Fitting a nanobody to the Lj965 prophage protein

The site on the Lj965 prophage protein from Leuconostoc poses a problem of mixed chemistry. Its strands and loops present nonpolar side chains among acids and bases, so a binder has to cover greasy surface without stranding a charge. Our binder is a nanobody, numbered sequentially along its chain, as is the target.

Target sequence: MSNQQLFTQLKQLAKLVEGNSVTVPAFSKESRTLLKDKATRNSKFDLIINKKGHRNKDIFSLVIMSSNYPDKIMMRLDYSGSSHKGVETPHVHIFDEQHDFGSKAISLQNLSSIMINQYMDALTWFLKENSVDMSGVQIQETIV

Starting nanobody: EVQLVESGGGLVQAGGSLRLSCVASGIDLDDYGMAWYRQPPGNERDWVATIIFGVTDYADSVKGRFTVSRDNAKNTLYLQMNSLEPEDTATYYCWDYWHKIWGQGTLVTVSS

In silico complex, binder last:
Amino acid sequence: MSNQQLFTQLKQLAKLVEGNSVTVPAFSKESRTLLKDKATRNSKFDLIINKKGHRNKDIFSLVIMSSNYPDKIMMRLDYSGSSHKGVETPHVHIFDEQHDFGSKAISLQNLSSIMINQYMDALTWFLKENSVDMSGVQIQETIV
Amino acid sequence: EVQLVESGGGLVQAGGSLRLSCVASGIDLDDYGMAWYRQPPGNERDWVATIIFGVTDYADSVKGRFTVSRDNAKNTLYLQMNSLEPEDTATYYCWDYWHKIWGQGTLVTVSS
């Protein structure tokens, strides 16, 4: 199986949120949510939500990782922060072969059929794009 | 210029410990993603551990024995390897997800 085929398979796997809750962390914090393959529950994914700054620039970033993907990282969304290769935030890095394993930045609005006005829109897009089943799942924002 | 330089490899008896270092220059190792990979003799490069922001994850074969960490003041990524087994014999590489660069590798040999 090629890396491109494996990436596509992992991205399209329906995923359940362990604990039925996704916590958006307070500023300067991060959170980790475990996702499991809905069908077998053998494949493990991690959703990382970060509000820690890199050089105080990145205030909201999302990463999905897979234990079964050789590069580990499958997708990264930067809602805010510096442009990357001329593409302003919000933008997405896709870690498949077609996107040179995350080297290309793609404007989120070019990928989303809905208007992205706030980070919650970006989070919703990211979860749906990675086949996360949100039935019965709460997104809890940490207010500070 | 961005460079990653691994060190700390060597010969160690089974059950022993080693600490690998990966010193970065030309970049900050703050909260960006870094990883350790290893290449056993005659085999492909395998994922060992990842640190992204403050979150760590490990391959099942090393979980509980290996710990990845970093020291931002020294711009250095570490891999603490305990309870080493002969199957841990490999060249160990650090990887920077942001800049897509590898270090040169450091050889770890675990004798029985």
């Amino acid at each position: 199986m090629s890396n491109q085929q494996l990436f596509t398979q992992l991205k399209q796997l329906a995923k359940l949120v362990e604990g039925n809750s996704v916590t958006v962390p307070a500023f300067s914090k991060e959170s980790r949510t475990l996702l499991k393959d809905k069908a077998t529950r053998n494949s493990k994914f991690d959703l990382i939500i970060n509000k820690k700054g890199h050089r105080n620039k990145d205030i909201f970033s999302l990463v999905i990782m897979s234990s079964n993907y050789p590069d580990k990282i499958m997708m990264r969304l930067d809602y805010s922060g510096s442009s990357h290769k001329g593409v302003e935030t919000p933008h997405v890095h896709i870690f498949d072969e077609q996107h040179d394993f995350g080297s290309k930045a793609i404007s989120l609005q070019n990928l989303s059929s809905i208007m992205i006005n706030q980070y919650m829109d970006a989070l919703t897009w990211f979860l749906k794009e990675n086949s996360v089943d949100m039935s019965g799942v709460q997104i809890q924002e940490t207010i500070v | 210029e961005v460079q990653l330089v691994e060190s700390g490899g060597g010969l160690v008896q089974a059950g022993g410990s080693l600490r690998l270092s990966c010193v970065a220059s030309g970049i900050d190792l703050d909260d960006y993603g870094m990883a350790w990979y290893r290449q056993p003799p005659g085999n492909e490069r395998d994922w060992v551990a990842t640190i992204i922001f403050g979150v760590t994850d490990y391959a099942d074969s090393v979980k509980g024995r290996f710990t990845v960490s970093r020291d931002n003041a020294k711009n250095t990524l570490y891999l603490q390897m305990n309870s080493l087994e002969p199957e841990d014999t490999a060249t160990y590489y650090c990887w920077d997800y942001w800049h897509k660069i590898w270090g040169q590798g450091t050889l770890v040999t675990v004798s029985s």

Every structure and effect described here comes from computer prediction, not from measurement. At the start, the nanobody's CDR2 loop lies across the target's strands, with CDR1, CDR3 and two framework residues also making contact. Each mutant is made from and compared with the baseline, the best design so far.

The first mutant changes Ile52 to Glu in CDR2, and predicted affinity falls. The isoleucine rests against the target's Ile48, Val63, Met65 and Ile73, while the mutant cannot be placed reliably. A carboxylate probably pays too much to shed water on so nonpolar a patch.

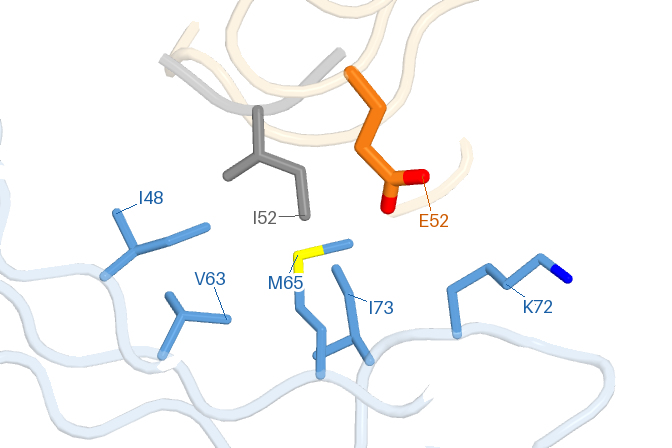
Ile52 to Glu near Ile48, Val63, Met65 and Ile73, with the old side chain gray, the new one orange and target residues blue. The close-ups each come from a single predicted structure, whose polar contacts are dashed; a bond that most other predictions lack is treated as absent in the text.

Asp28 to Trp in CDR1, together with Val55 to Lys in CDR2, is predicted to impair binding. Asp28 forms a salt bridge with the target's Arg55, and Val55 touches the target's Arg32 and Ile48. No dependable arrangement emerges for the mutant. Losing the bridge or bringing lysine near arginine could each be responsible.

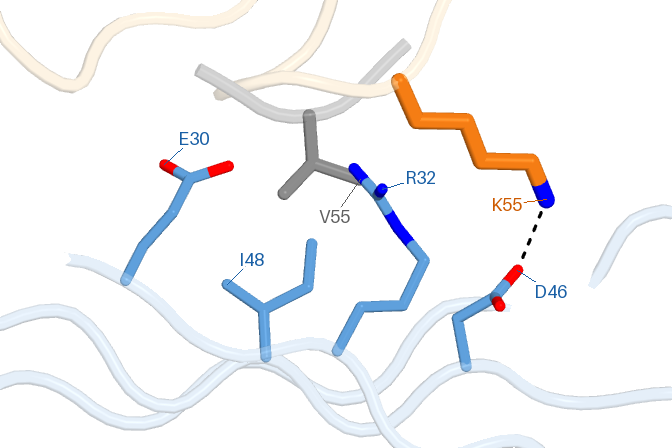
Val55 to Lys beside target Arg32 and Ile48.

With Asp57 to Gly in CDR2, predicted affinity is much lower. The aspartate pairs with the target's Arg32, though it also sits near the like-charged target Asp46. The glycine mutant's placement is uncertain, perhaps because it offers no side chain and loosens the loop.

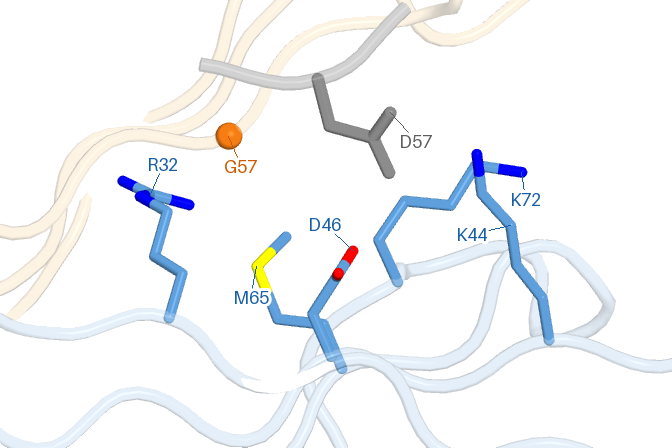
Asp57 to Gly near target Arg32 and Asp46.

Changing Tyr32 to Phe in CDR1 raises predicted affinity. The tyrosine only grazes the target's Arg76, whereas phenylalanine lies against both Arg76 and the target's Phe95. Without a hydroxyl to accommodate, the ring may settle closer. This mutant becomes the baseline.

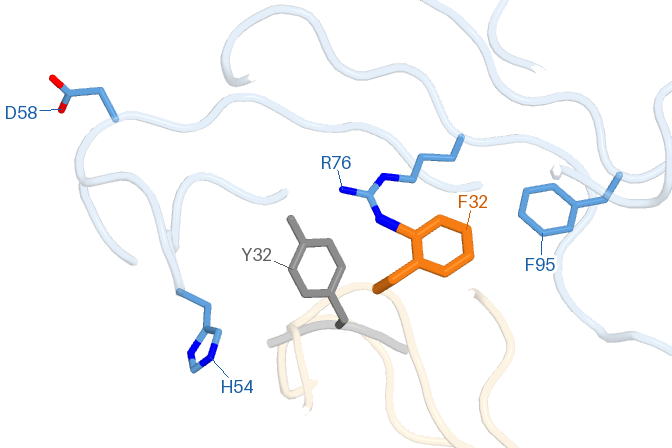
Tyr32 to Phe beside target Arg76 and Phe95.

Gly54 to Arg in CDR2, combined with Tyr97 to Lys in CDR3, comes out far behind in the prediction. Gly54 just reaches the target's Glu30, while Tyr97 hydrogen bonds to the backbone of the target's Asp71 and leans on its Ile73. Both new bases have an acid nearby, yet no trustworthy complex results, and the pair cannot show which edit is at fault.

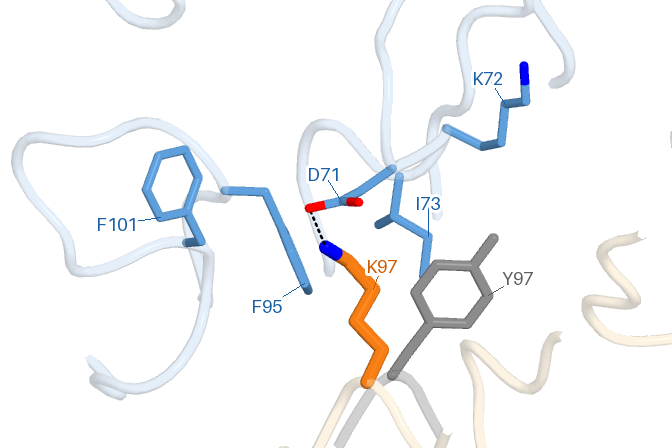
Tyr97 to Lys near target Asp71, Lys72 and Ile73.

For Asp57 to Arg, predicted affinity decreases. In this baseline, the aspartate bridges to the target's Arg32 and Lys44 while sitting near its Asp46. Arginine reverses the pattern, pairing with Asp46 but approaching the positive Arg32. The exchange appears unfavorable, even though a repulsion between binder Lys63 and target Lys44 also disappears.

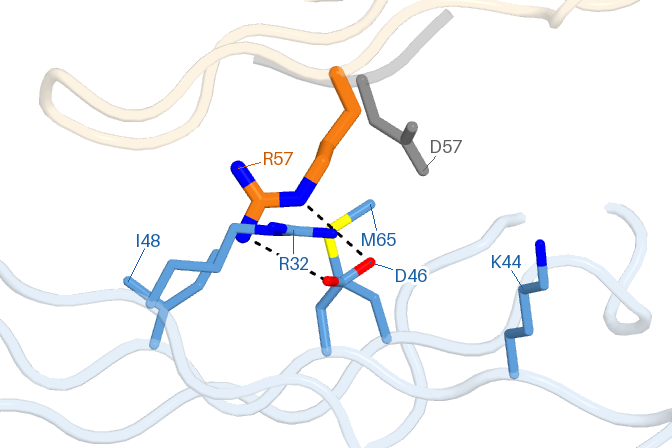
Arg in place of Asp57, among target Arg32, Lys44 and Asp46.

Tyr97 to Trp lowers predicted affinity. The larger ring lies against the target's Asp71 and Ile73 but lacks tyrosine's hydrogen bond to the Asp71 backbone. Being aromatic seems insufficient here, and the shape or hydroxyl of tyrosine may matter.

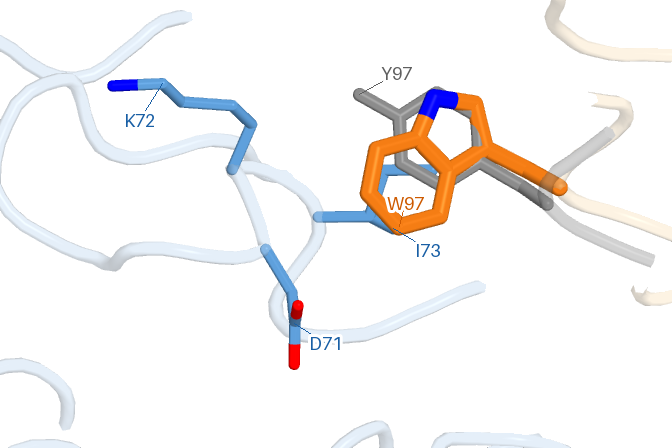
Tyr97 to Trp beside target Asp71 and Ile73.

When CDR2 carries Phe53 to Gln, predicted affinity drops sharply. The phenylalanine covers the target's Ile48, Asn50, Ser61 and Val63, and the mutant finds no convincing position. A flexible amide is probably a poor substitute for a flat ring on these strands.

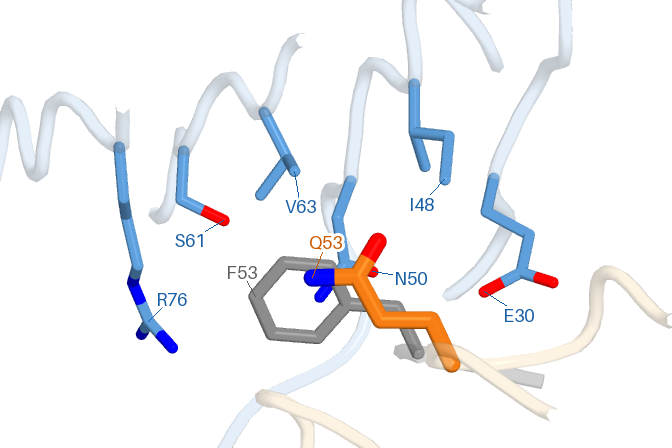
Phe53 to Gln near target Ile48, Asn50, Ser61 and Val63.

Asp31 to Glu in CDR1, paired with Tyr97 to Asn, is predicted to impair binding severely. Asp31 merely brushes the target's His54, while Tyr97 engages its Asp71 and Ile73. The new complex is too uncertain to read. Losing the ring is a plausible cause, but the edits are not separated.

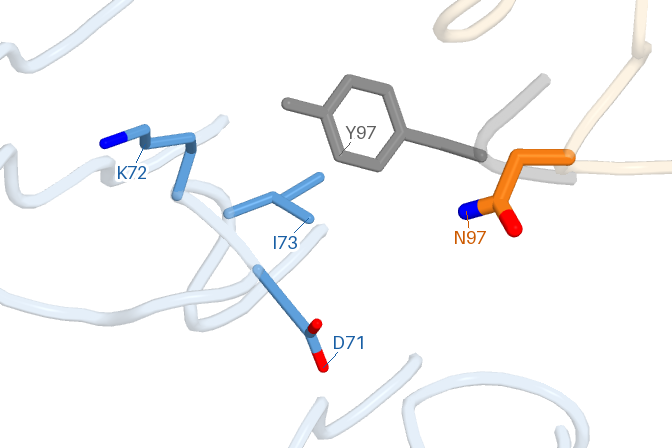
Tyr97 to Asn near target Asp71 and Ile73.

Ile52 to Trp leaves predicted affinity far lower. Isoleucine fits among the target's Ile48, Val63, Met65 and Ile73, but the tryptophan mutant has no reliable placement. Taken with the glutamate result, this suggests that the patch selects for size as well as nonpolar character.

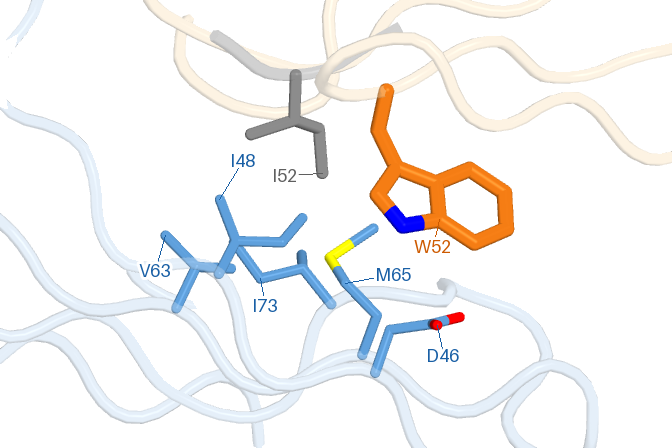
Ile52 to Trp among target Ile48, Val63, Met65 and Ile73.

Tyr97 to Lys, now on its own, makes predicted affinity fall steeply. The tyrosine's contacts with target Asp71 and Ile73 give way to an unresolved interface. This edit is thus enough for a large loss without Arg54, possibly because lysine covers Ile73 poorly and brings charge near the target's Lys72.

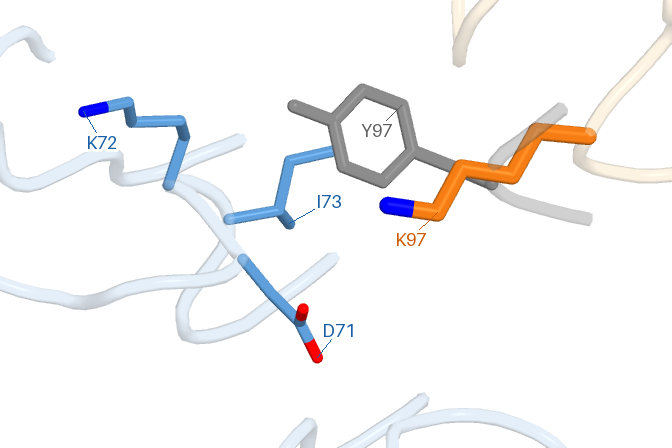
Lys in place of Tyr97, near target Asp71, Lys72 and Ile73.

With Phe53 to Tyr, predicted affinity rises. Phenylalanine touches the target's Ile48, Asn50, Ser61 and Val63, whereas tyrosine retains only Asn50, so the contacts do not explain the gain. Unlike glutamine, tyrosine does preserve the ring. The edit is carried into the baseline.

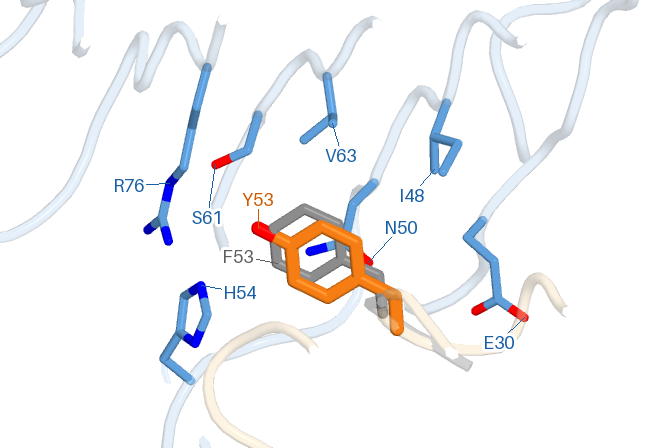
Phe53 to Tyr near target Ile48, Asn50, Ser61 and Val63.

Gly54 to Ser, together with Asp57 to Tyr, is predicted to improve binding greatly. Where glycine scarcely meets the target's Glu30, serine hydrogen bonds to it through both backbone and side chain. Asp57 has no salt bridge in this baseline, only its unfavorable approach to target Asp46. Tyrosine hydrogen bonds to that acid and spreads over the target's Met65, Ser66, Ser67 and Lys72.

Nearby contacts shift too, with binder Tyr53 taking over from Ile52 against target Ile48. Neutral hydrogen bond donors seem to suit both acids, though the credit cannot be divided between the edits. Both join the baseline.

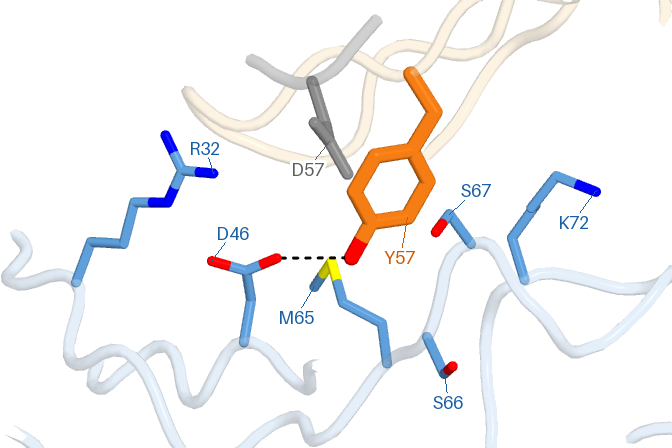
Asp57 to Tyr among target Asp46, Met65, Ser66, Ser67 and Lys72.

Trp98 to Gln in CDR3 comes out far behind in the prediction. Tryptophan nestles against the target's Arg76, His84, His93 and Phe95, while glutamine only skims Arg76. Binder Tyr57 also shifts and loses its hydrogen bond to target Asp46. The broad indole probably anchors the loop among these flat side chains.

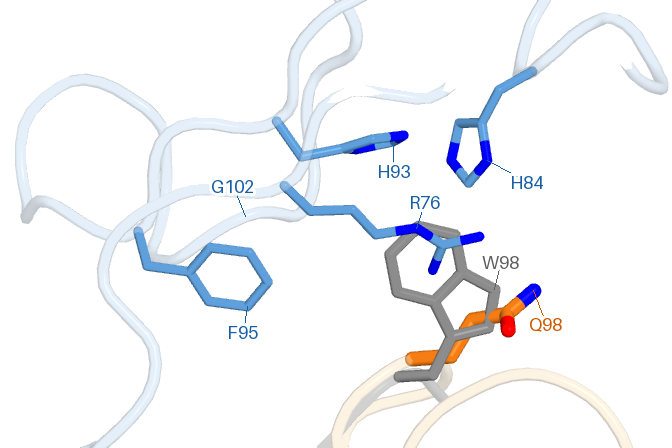
Trp98 to Gln near target Arg76, His84, His93 and Phe95.

For Asp30 to Asn in CDR1, along with Ser54 to Gly, predicted affinity decreases greatly. Asparagine hydrogen bonds to the target's His54, which aspartate hardly reaches. Glycine keeps the backbone bond to target Glu30 but loses the side-chain one, and binder Tyr57 leaves target Ser66. This suggests that the serine hydroxyl matters, although Asn30 may share the blame.

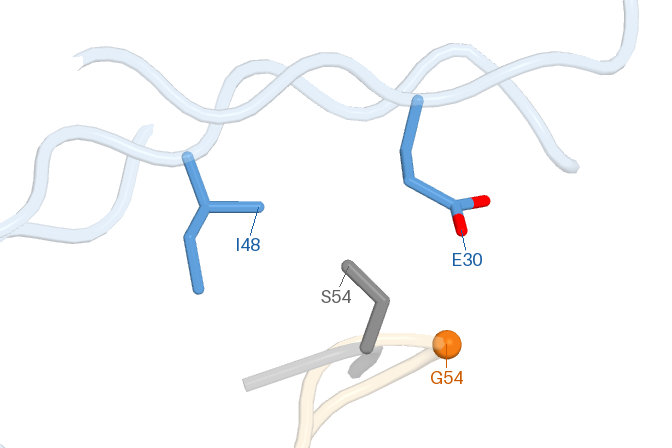
Ser54 to Gly beside target Glu30 and Ile48.

Asp30 to His, combined with Tyr53 to Ser, gives a much lower predicted affinity. Position 30 trades a glancing contact with target His54 for one with target Arg76. Tyr53 in this baseline covers the target's Ile48, Asn50 and Val63; serine keeps only Ile48 and hydrogen bonds to target Glu30. Losing the ring is a likely cost, as with glutamine, but is not isolated here.

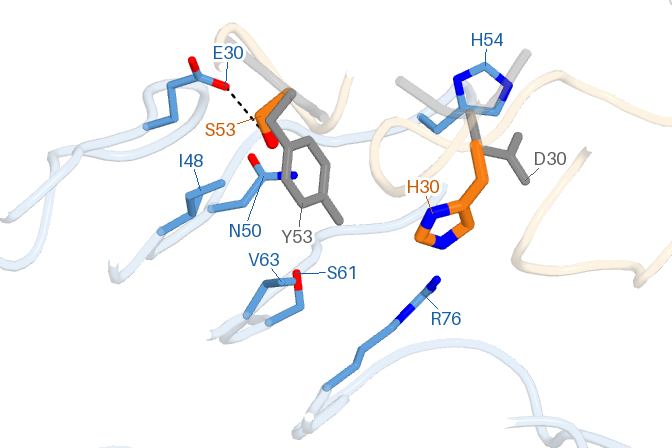
Tyr53 to Ser and Asp30 to His, with target Glu30, Ile48, Asn50, His54, Val63 and Arg76.

The best design overall carries Tyr32 to Phe, Phe53 to Tyr, Gly54 to Ser and Asp57 to Tyr. Its predicted affinity is much higher than that of the starting nanobody, and its interface is modelled with confidence.

Final nanobody: EVQLVESGGGLVQAGGSLRLSCVASGIDLDDFGMAWYRQPPGNERDWVATIIYSVTYYADSVKGRFTVSRDNAKNTLYLQMNSLEPEDTATYYCWDYWHKIWGQGTLVTVSS

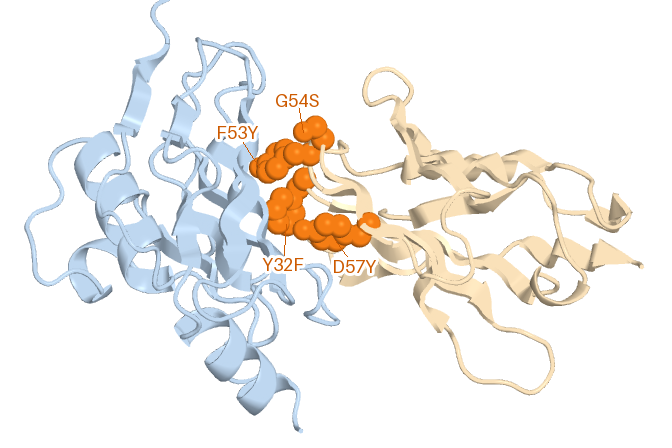
The final complex, with the target pale blue, the binder pale orange and side chains that differ from the start as orange spheres.

For this target, the predictions favor a largely aromatic binding face with well-placed hydroxyls. In CDR2, they favor a compact nonpolar Ile52 against target Met65 and Ile73, and a ring at position 53, preferably tyrosine, over target Ile48, Asn50 and Val63. Ser54 and Tyr57 are favored as a pair, hydrogen bonding to the target's Glu30 and Asp46. Binder Phe32 and Trp98 share the surface around target Arg76 and Phe95, while Tyr97, the best residue tried at its position, covers target Asp71 and Ile73.

The predictions disfavor charge or great bulk at binder position 52, glycine or arginine at 57, and trading the rings at 53, 97 or 98 for polar chains. Even a new salt bridge or hydrogen bond can accompany lower predicted affinity, so each needs weighing against the contacts given up for it.